The surface this minibinder covers is formed by two helices, a patch of strand and the neighboring loops of a NUDIX domain-containing protein from Deinococci. Leucines and alanines make up much of it, with charged residues nearby.

The target's sequence: MTPADDRLGANEPPRGGAERVPGAGGVVFDRHGRVLVLHHQDGAWVFPKGHPEPGETLLEAALREVEEEAGVRATCPEPERSWTTSYRNPRGEEREITWFACLTDAEAPTLTEATFPDGAFLPPAEALRRLTHENDRALLSQVLAAAGEAGAVRDPQQPDGTTPVRESGEPYPEDDG

The 63-residue starting binder: REYTYEELSLFLRLLRGEGFDLSKFSVEDWLLLFEAIDQWPNFKTKEEFIAYFERRREEAAAQ

Initially, the binder's second helix lays Val27, Trp30, Leu31 and Phe34 against the target helices bearing Leu128 and Leu144. Its first helix reaches from target Phe29 to target Ala147, Gly148 and Glu149. Edits always refer to the binder, and any residue numbered above 63 is the target's.

Structures and outcomes here all come from computation, not lab measurement. Each mutant is built on the running best and compared with it, and its edits are kept only if it comes out ahead.

What does Y3F+R13Q do to the starting design? The prediction is essentially unchanged. Binder Phe3 forms a backbone hydrogen bond with target Gly33, which tyrosine only brushed, and Gln13 settles against Gly151, where arginine had been loosely engaged. The binder shifts, but the new contacts bring no clear advantage.

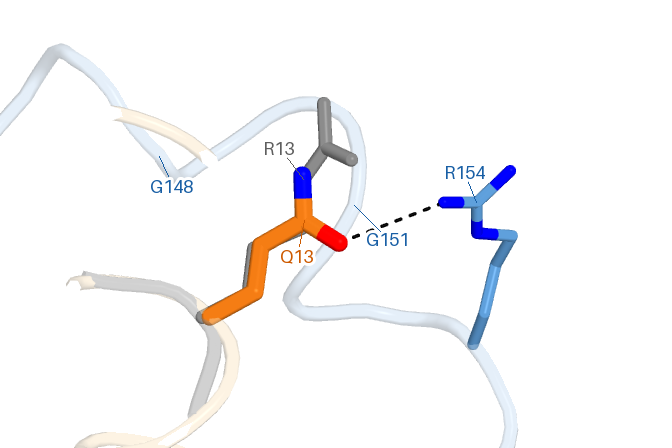
R13Q near target Gly148, Gly151 and Arg154, with the old binder overlaid on the new pose, the old side chain gray, the new one orange and the target blue. The close-ups each come from a single predicted structure, whose polar contacts are dashed; the description keeps to bonds found in a majority of the models.

How does R13T+L31F fare? It comes out far behind in the prediction. Arg13 only grazed the target, whereas Leu31 nestled among Ala125, Leu128 and Arg129. The mutant cannot be placed reliably, so its contacts are unknown. A poor fit for the larger ring is plausible, though the two edits are not separated.

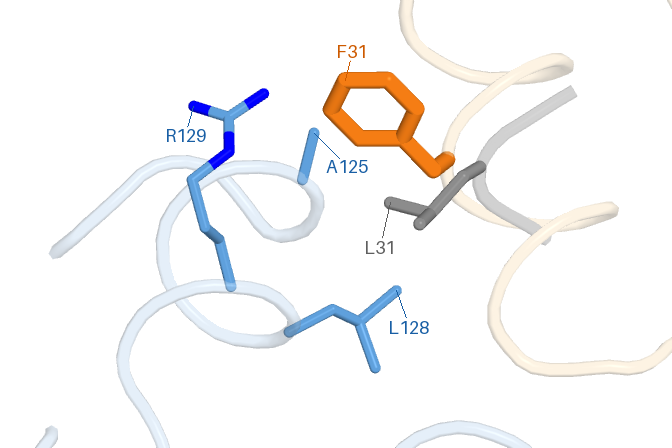
L31F beside target Ala125, Leu128 and Arg129.

What about L31H+F34Y? The predicted effect is strongly negative, again with no trustworthy placement. Leu31 and Phe34 both rested on Ala125, with Phe34 also meeting Pro124 and Leu144. Each replacement brings polar atoms to a largely greasy patch, so either could be responsible.

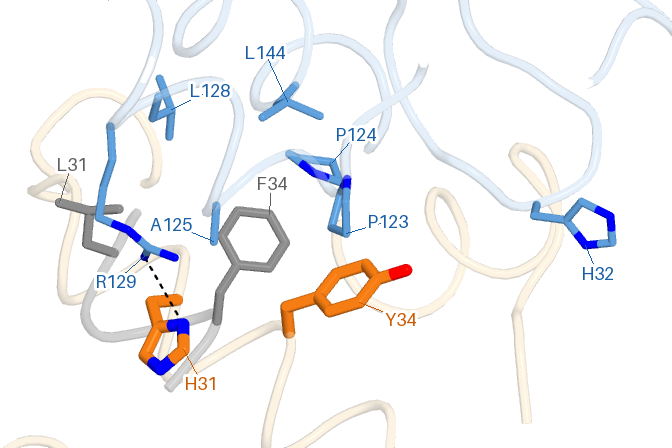
L31H+F34Y among target residues including Pro124, Ala125, Leu128 and Leu144.

What happens with L31Y alone? This mutant falls far behind in the prediction. Tyrosine keeps leucine's contacts with Ala125 and Arg129 but loses Leu128, as does binder Val27 when the pose moves. New packing by the first helix does not compensate. Leucine's compact, branched shape probably suits this spot better than a ring, consistent with the phenylalanine and histidine mutants.

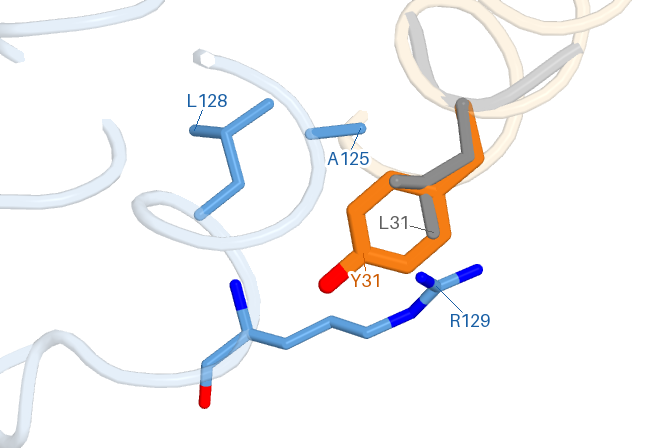
L31Y at target Ala125, Leu128 and Arg129, with the old binder overlaid on the new pose.

Where does R13Q+R16K+L22F land? Far behind the running best, according to the prediction. In a shifted pose, Gln13 meets Gly148 and hydrogen bonds to the Ala150 backbone, while Phe22 retains leucine's contact with Ala145. Lys16 merely skims Glu149, where arginine lay against both Gly148 and Glu149. That loss may matter, but so may the extra bulk at position 22.

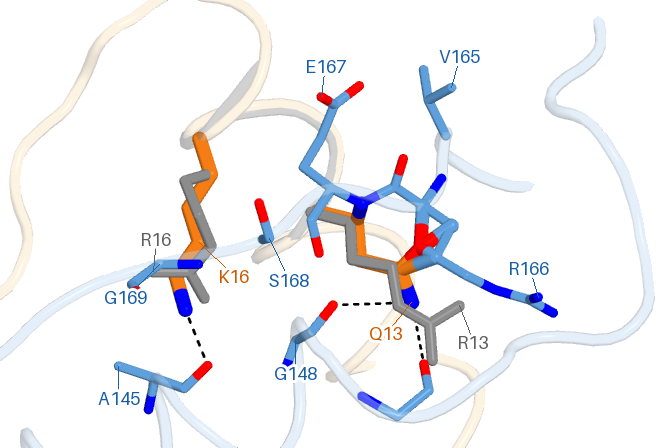
R13Q+R16K near target Ala145, Gly148 and Ala150, with the old binder superimposed on the new pose.

What does W30Y change? Its predicted effect is negative. Trp30 spanned Leu128, Ser141, Leu144 and Ala145. Tyrosine still leans on Ser141 and Leu144 and hydrogen bonds to the Ala145 backbone, but no longer reaches Leu128. The broad double ring of tryptophan seems to be worth more here than the added bond.

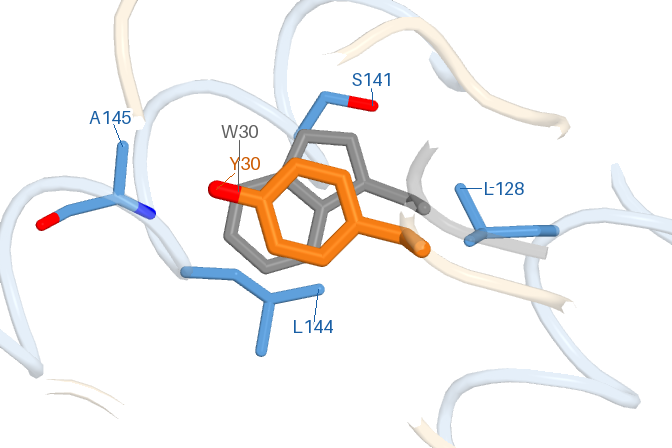
W30Y against target Leu128, Ser141, Leu144 and Ala145.

How does R13T+L22R compare? It comes out behind in the prediction. Position 13 stays only lightly engaged. Arg22 keeps leucine's contact with Ala145, bonds to its backbone and reaches Gly148. However, the binder moves, separating Arg16 from Glu149 and Trp30 from Leu128, and these losses may outweigh the local gain.

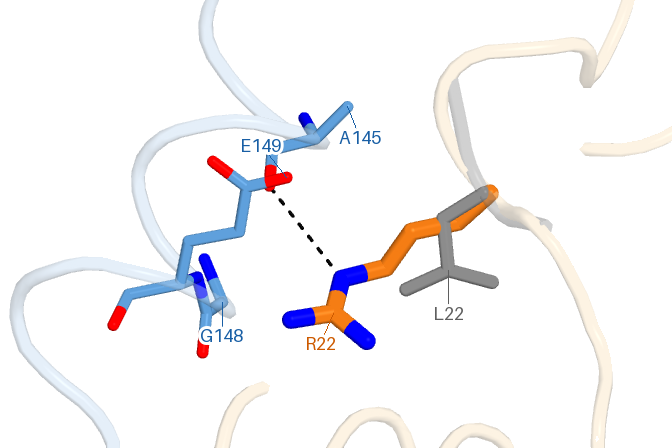
L22R near target Ala145, Gly148 and Glu149, with the old binder overlaid on the new pose.

And R16E+F25Y? The predicted effect is negative. Glu16 still meets Gly148, but it puts a negative charge close to Glu149, where arginine offered a positive one. Trp30 also loses Leu128. Position 25 has no lasting target contact with either ring, making charge repulsion the likelier explanation.

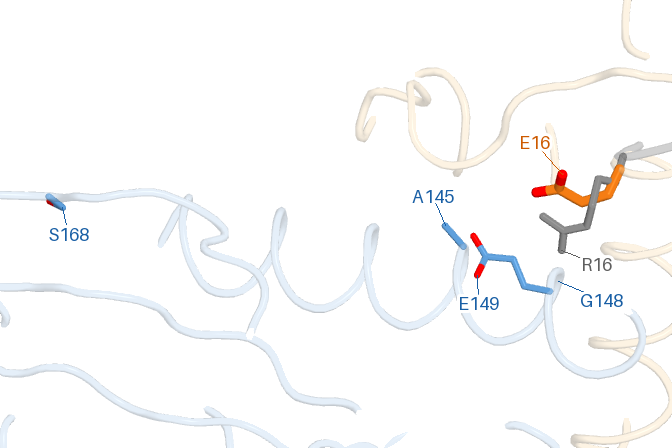
R16E beside target Ala145, Gly148 and Glu149.

What comes of L8F+S23N? This mutant comes out ahead in the prediction and becomes the running best. Leu8 hardly reached Leu144, whereas Phe8 presses against both Leu144 and Ala147 in an adjusted pose. Asn23 gives up serine's backbone hydrogen bond with Gln142 and only brushes the target. Fuller nonpolar packing is a reasonable explanation, although neither edit is tested alone.

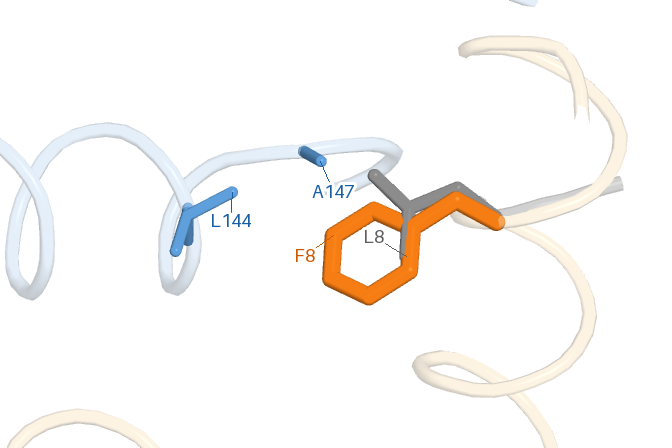
L8F at target Leu144 and Ala147, with the old binder superimposed on the new pose.

How does E6A+F11W affect this design? The prediction puts it far behind. Neither position holds a steady contact with the target before or after. The binder shifts, but the contacts do not explain the size of the drop.

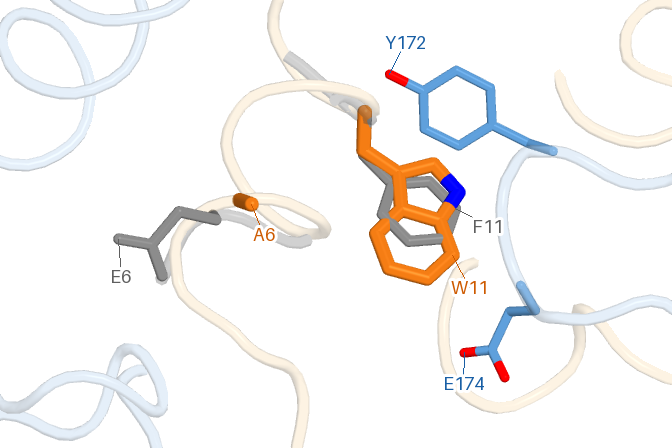
E6A+F11W with target Tyr172 and Glu174, the old binder overlaid on the new pose.

What is the effect of S9R+E47V? Negative, in the prediction. Arg9 rests on Ala147 just as serine did, and position 47 stays out of the interface. As the pose changes, binder Arg16 loses a hydrogen bond to the Ala147 backbone. A long, charged side chain at position 9 may disturb that arrangement.

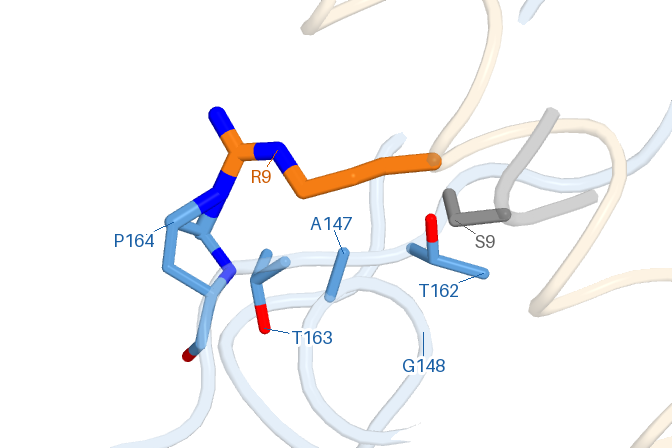
S9R near target Ala147, Gly148 and Pro164.

Where does S9V+K24E+E58A finish? Ahead in the prediction, so all three edits join the running best. Val9 covers Gly148 as well as serine's partner Ala147, while positions 24 and 58 have no stable contacts either way. The binder resettles, and its Tyr5 gains a backbone hydrogen bond with target Arg31 and packing on target Gly33, though Tyr5 and Phe8 leave Ala147. Valine plausibly suits the small alanine and glycine it faces, but cannot take sole credit.

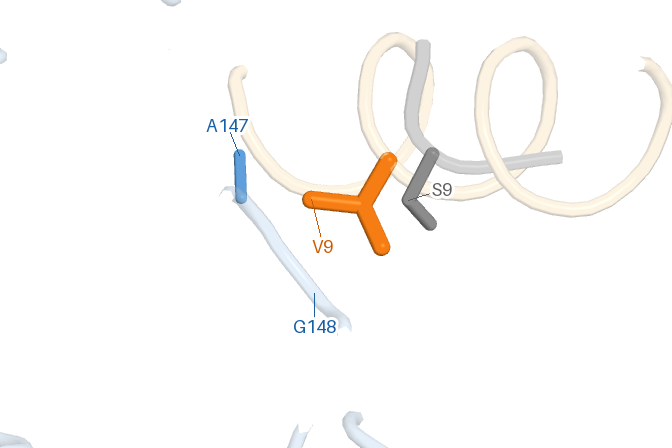
S9V against target Ala147 and Gly148.

What follows from R1K+E2V+F34V? The predicted effect is strongly negative, and the binder's position becomes uncertain. Arg1 had no regular partner, but Glu2 lay against target His32 and formed a salt bridge with target Arg34. Phe34 of the binder covered Pro124, Ala125 and Leu144. Valine offers neither glutamate's charge nor phenylalanine's reach, and either loss could contribute.

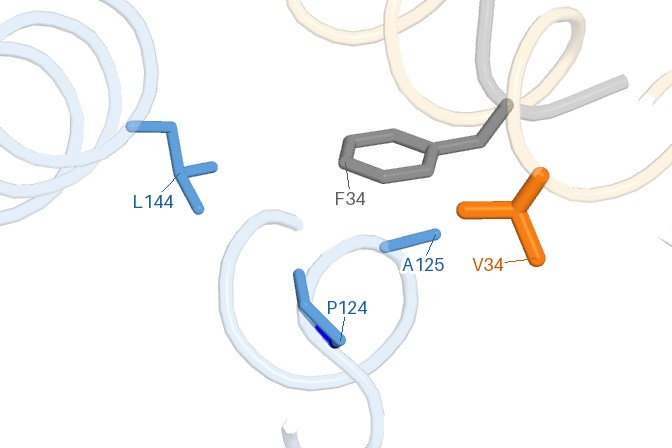
F34V beside target Pro124, Ala125 and Leu144.

How does L12F do? It comes out ahead in the prediction and is carried forward. Leucine contacted Ala147, and phenylalanine extends that contact to Leu144. In the shifted pose, binder Phe8 trades Leu144 for target Gly33, and binder Phe11 and Trp40 release Pro164. This single edit earns the credit, probably because its ring covers more of the nonpolar helix face.

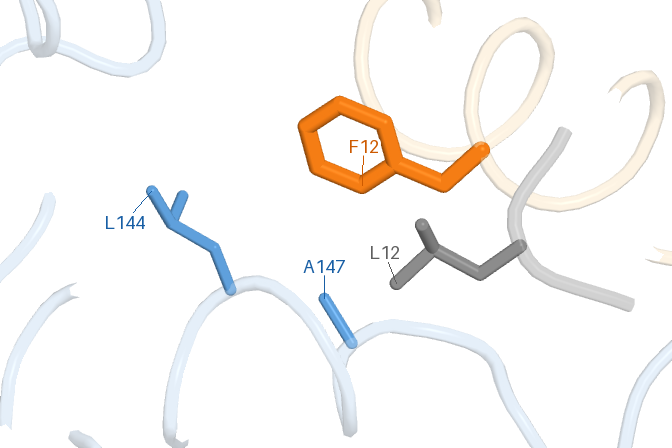
L12F against target Leu144 and Ala147.

What about R13K+F34T? The mutant trails far behind in the prediction. Lys13 stays on Gly148 and moves arginine's backbone hydrogen bond from Gly148 to Ala152. Thr34 keeps none of phenylalanine's packing on Pro124, Ala125 and Leu144, while Leu31 loses Leu128 and Val27 loses Arg137. New contacts farther along the target chain do not make up the difference. The loosened second helix is the likely cause.

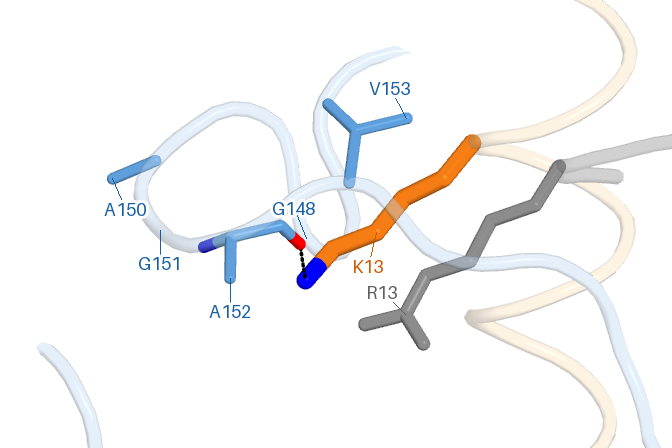
R13K near target Gly148, Ala150 and Ala152.

How does V27D+W30Y+K46A turn out? The predicted effect is large and negative, with no dependable pose to inspect. Val27 had been touching Leu128 and Arg137, and Lys46 had no steady partner. W30Y was already unfavorable alone in an earlier design, and placing a charged aspartate against Leu128 may add to the cost.

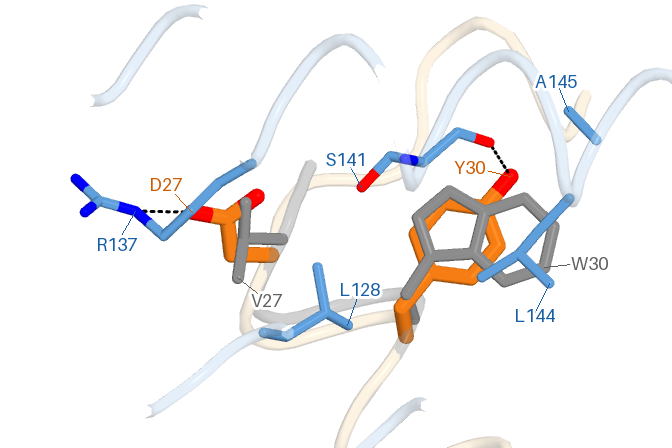
V27D+W30Y among target Leu128, Arg137, Ser141, Leu144 and Ala145.

What does L22T+V27N bring? It ends up far behind in the prediction, which cannot settle on a placement. Leu22 sat on Ala145, and Val27 on Leu128 and Arg137. Both edits make nonpolar contact residues more polar. Together with the aspartate mutant, this suggests keeping position 27 hydrophobic, though it is never changed alone.

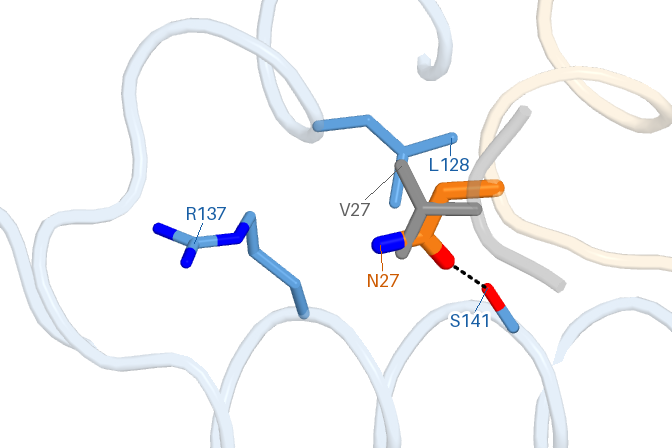
V27N beside target Leu128, Arg137 and Ser141.

And F12R+R16L? The predicted effect is sharply negative. Arg12 gives up Leu144 but bonds to the backbones of Ala145 and Ala147 and forms a salt bridge with Glu149. Those were the three partners of Arg16, and Leu16 holds none of them. The binder shifts, and Val9 loses Ala147. Moving the arginine apparently cannot replace having both a ring at 12 and an arginine at 16.

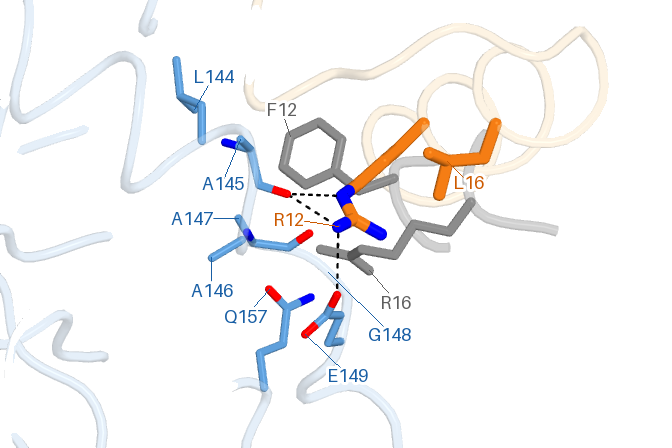
F12R+R16L along target Leu144 through Glu149.

What does E2Q do? The prediction stays about level, so the running best stands. Gln2 preserves glutamate's hydrogen bond and packing with target His32 but loses the salt bridge to target Arg34. That charge pair seems to contribute little, which points toward F34V in the earlier R1K+E2V+F34V mutant without proving it responsible.

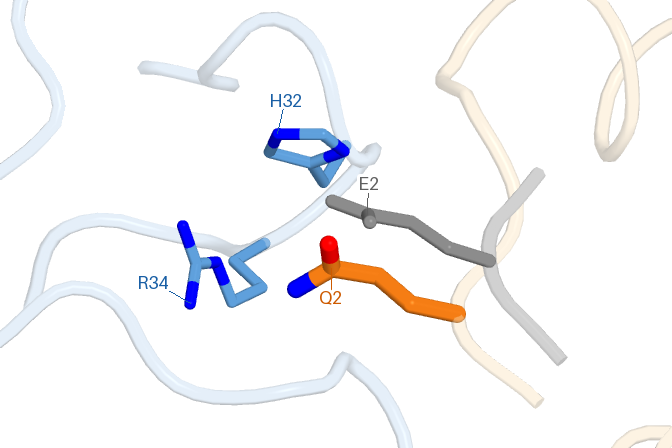
E2Q beside target His32 and Arg34.

The overall best design carries L8F+S9V+L12F+S23N+K24E+E58A. It comes out far ahead of the start in the prediction, with a confidently modelled interface.

Its sequence: REYTYEEFVLFFRLLRGEGFDLNEFSVEDWLLLFEAIDQWPNFKTKEEFIAYFERRRAEAAAQ

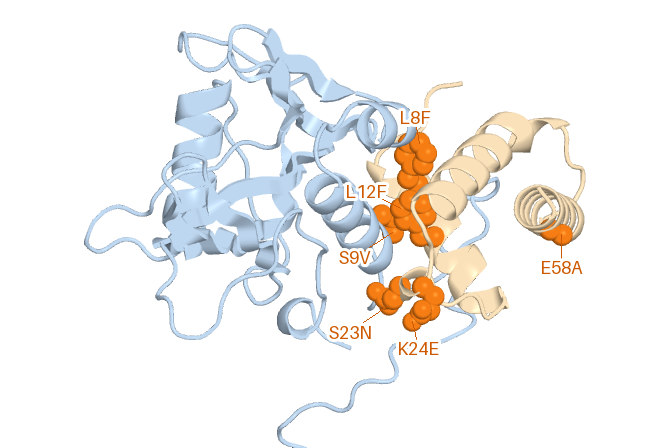
The final complex, with the target pale blue, the binder pale orange and the side chains that differ from the start shown as orange spheres.

For this target, the predictions favor a closely fitted hydrophobic face on the binder's second helix. Single edits support a branched leucine at 31, against Ala125 and Leu128, and a broad tryptophan at 30, against Leu144 and Ala145. Combined edits suggest keeping phenylalanine at 34, valine at 27 and leucine at 22 in the preceding loop.

On the first helix, they favor phenylalanine at 12 over Leu144 and Ala147 and, less certainly, phenylalanine at 8 and a small hydrophobic residue at 9. Arginine at 16 appears well suited to the target backbone near Glu149, while position 2 accepts glutamate or glutamine. The predictions argue against rings at 31, smaller side chains at 30 or 34, polar ones at 27 and a negative charge at 16, and against adding hydrogen bonds at the expense of nonpolar packing.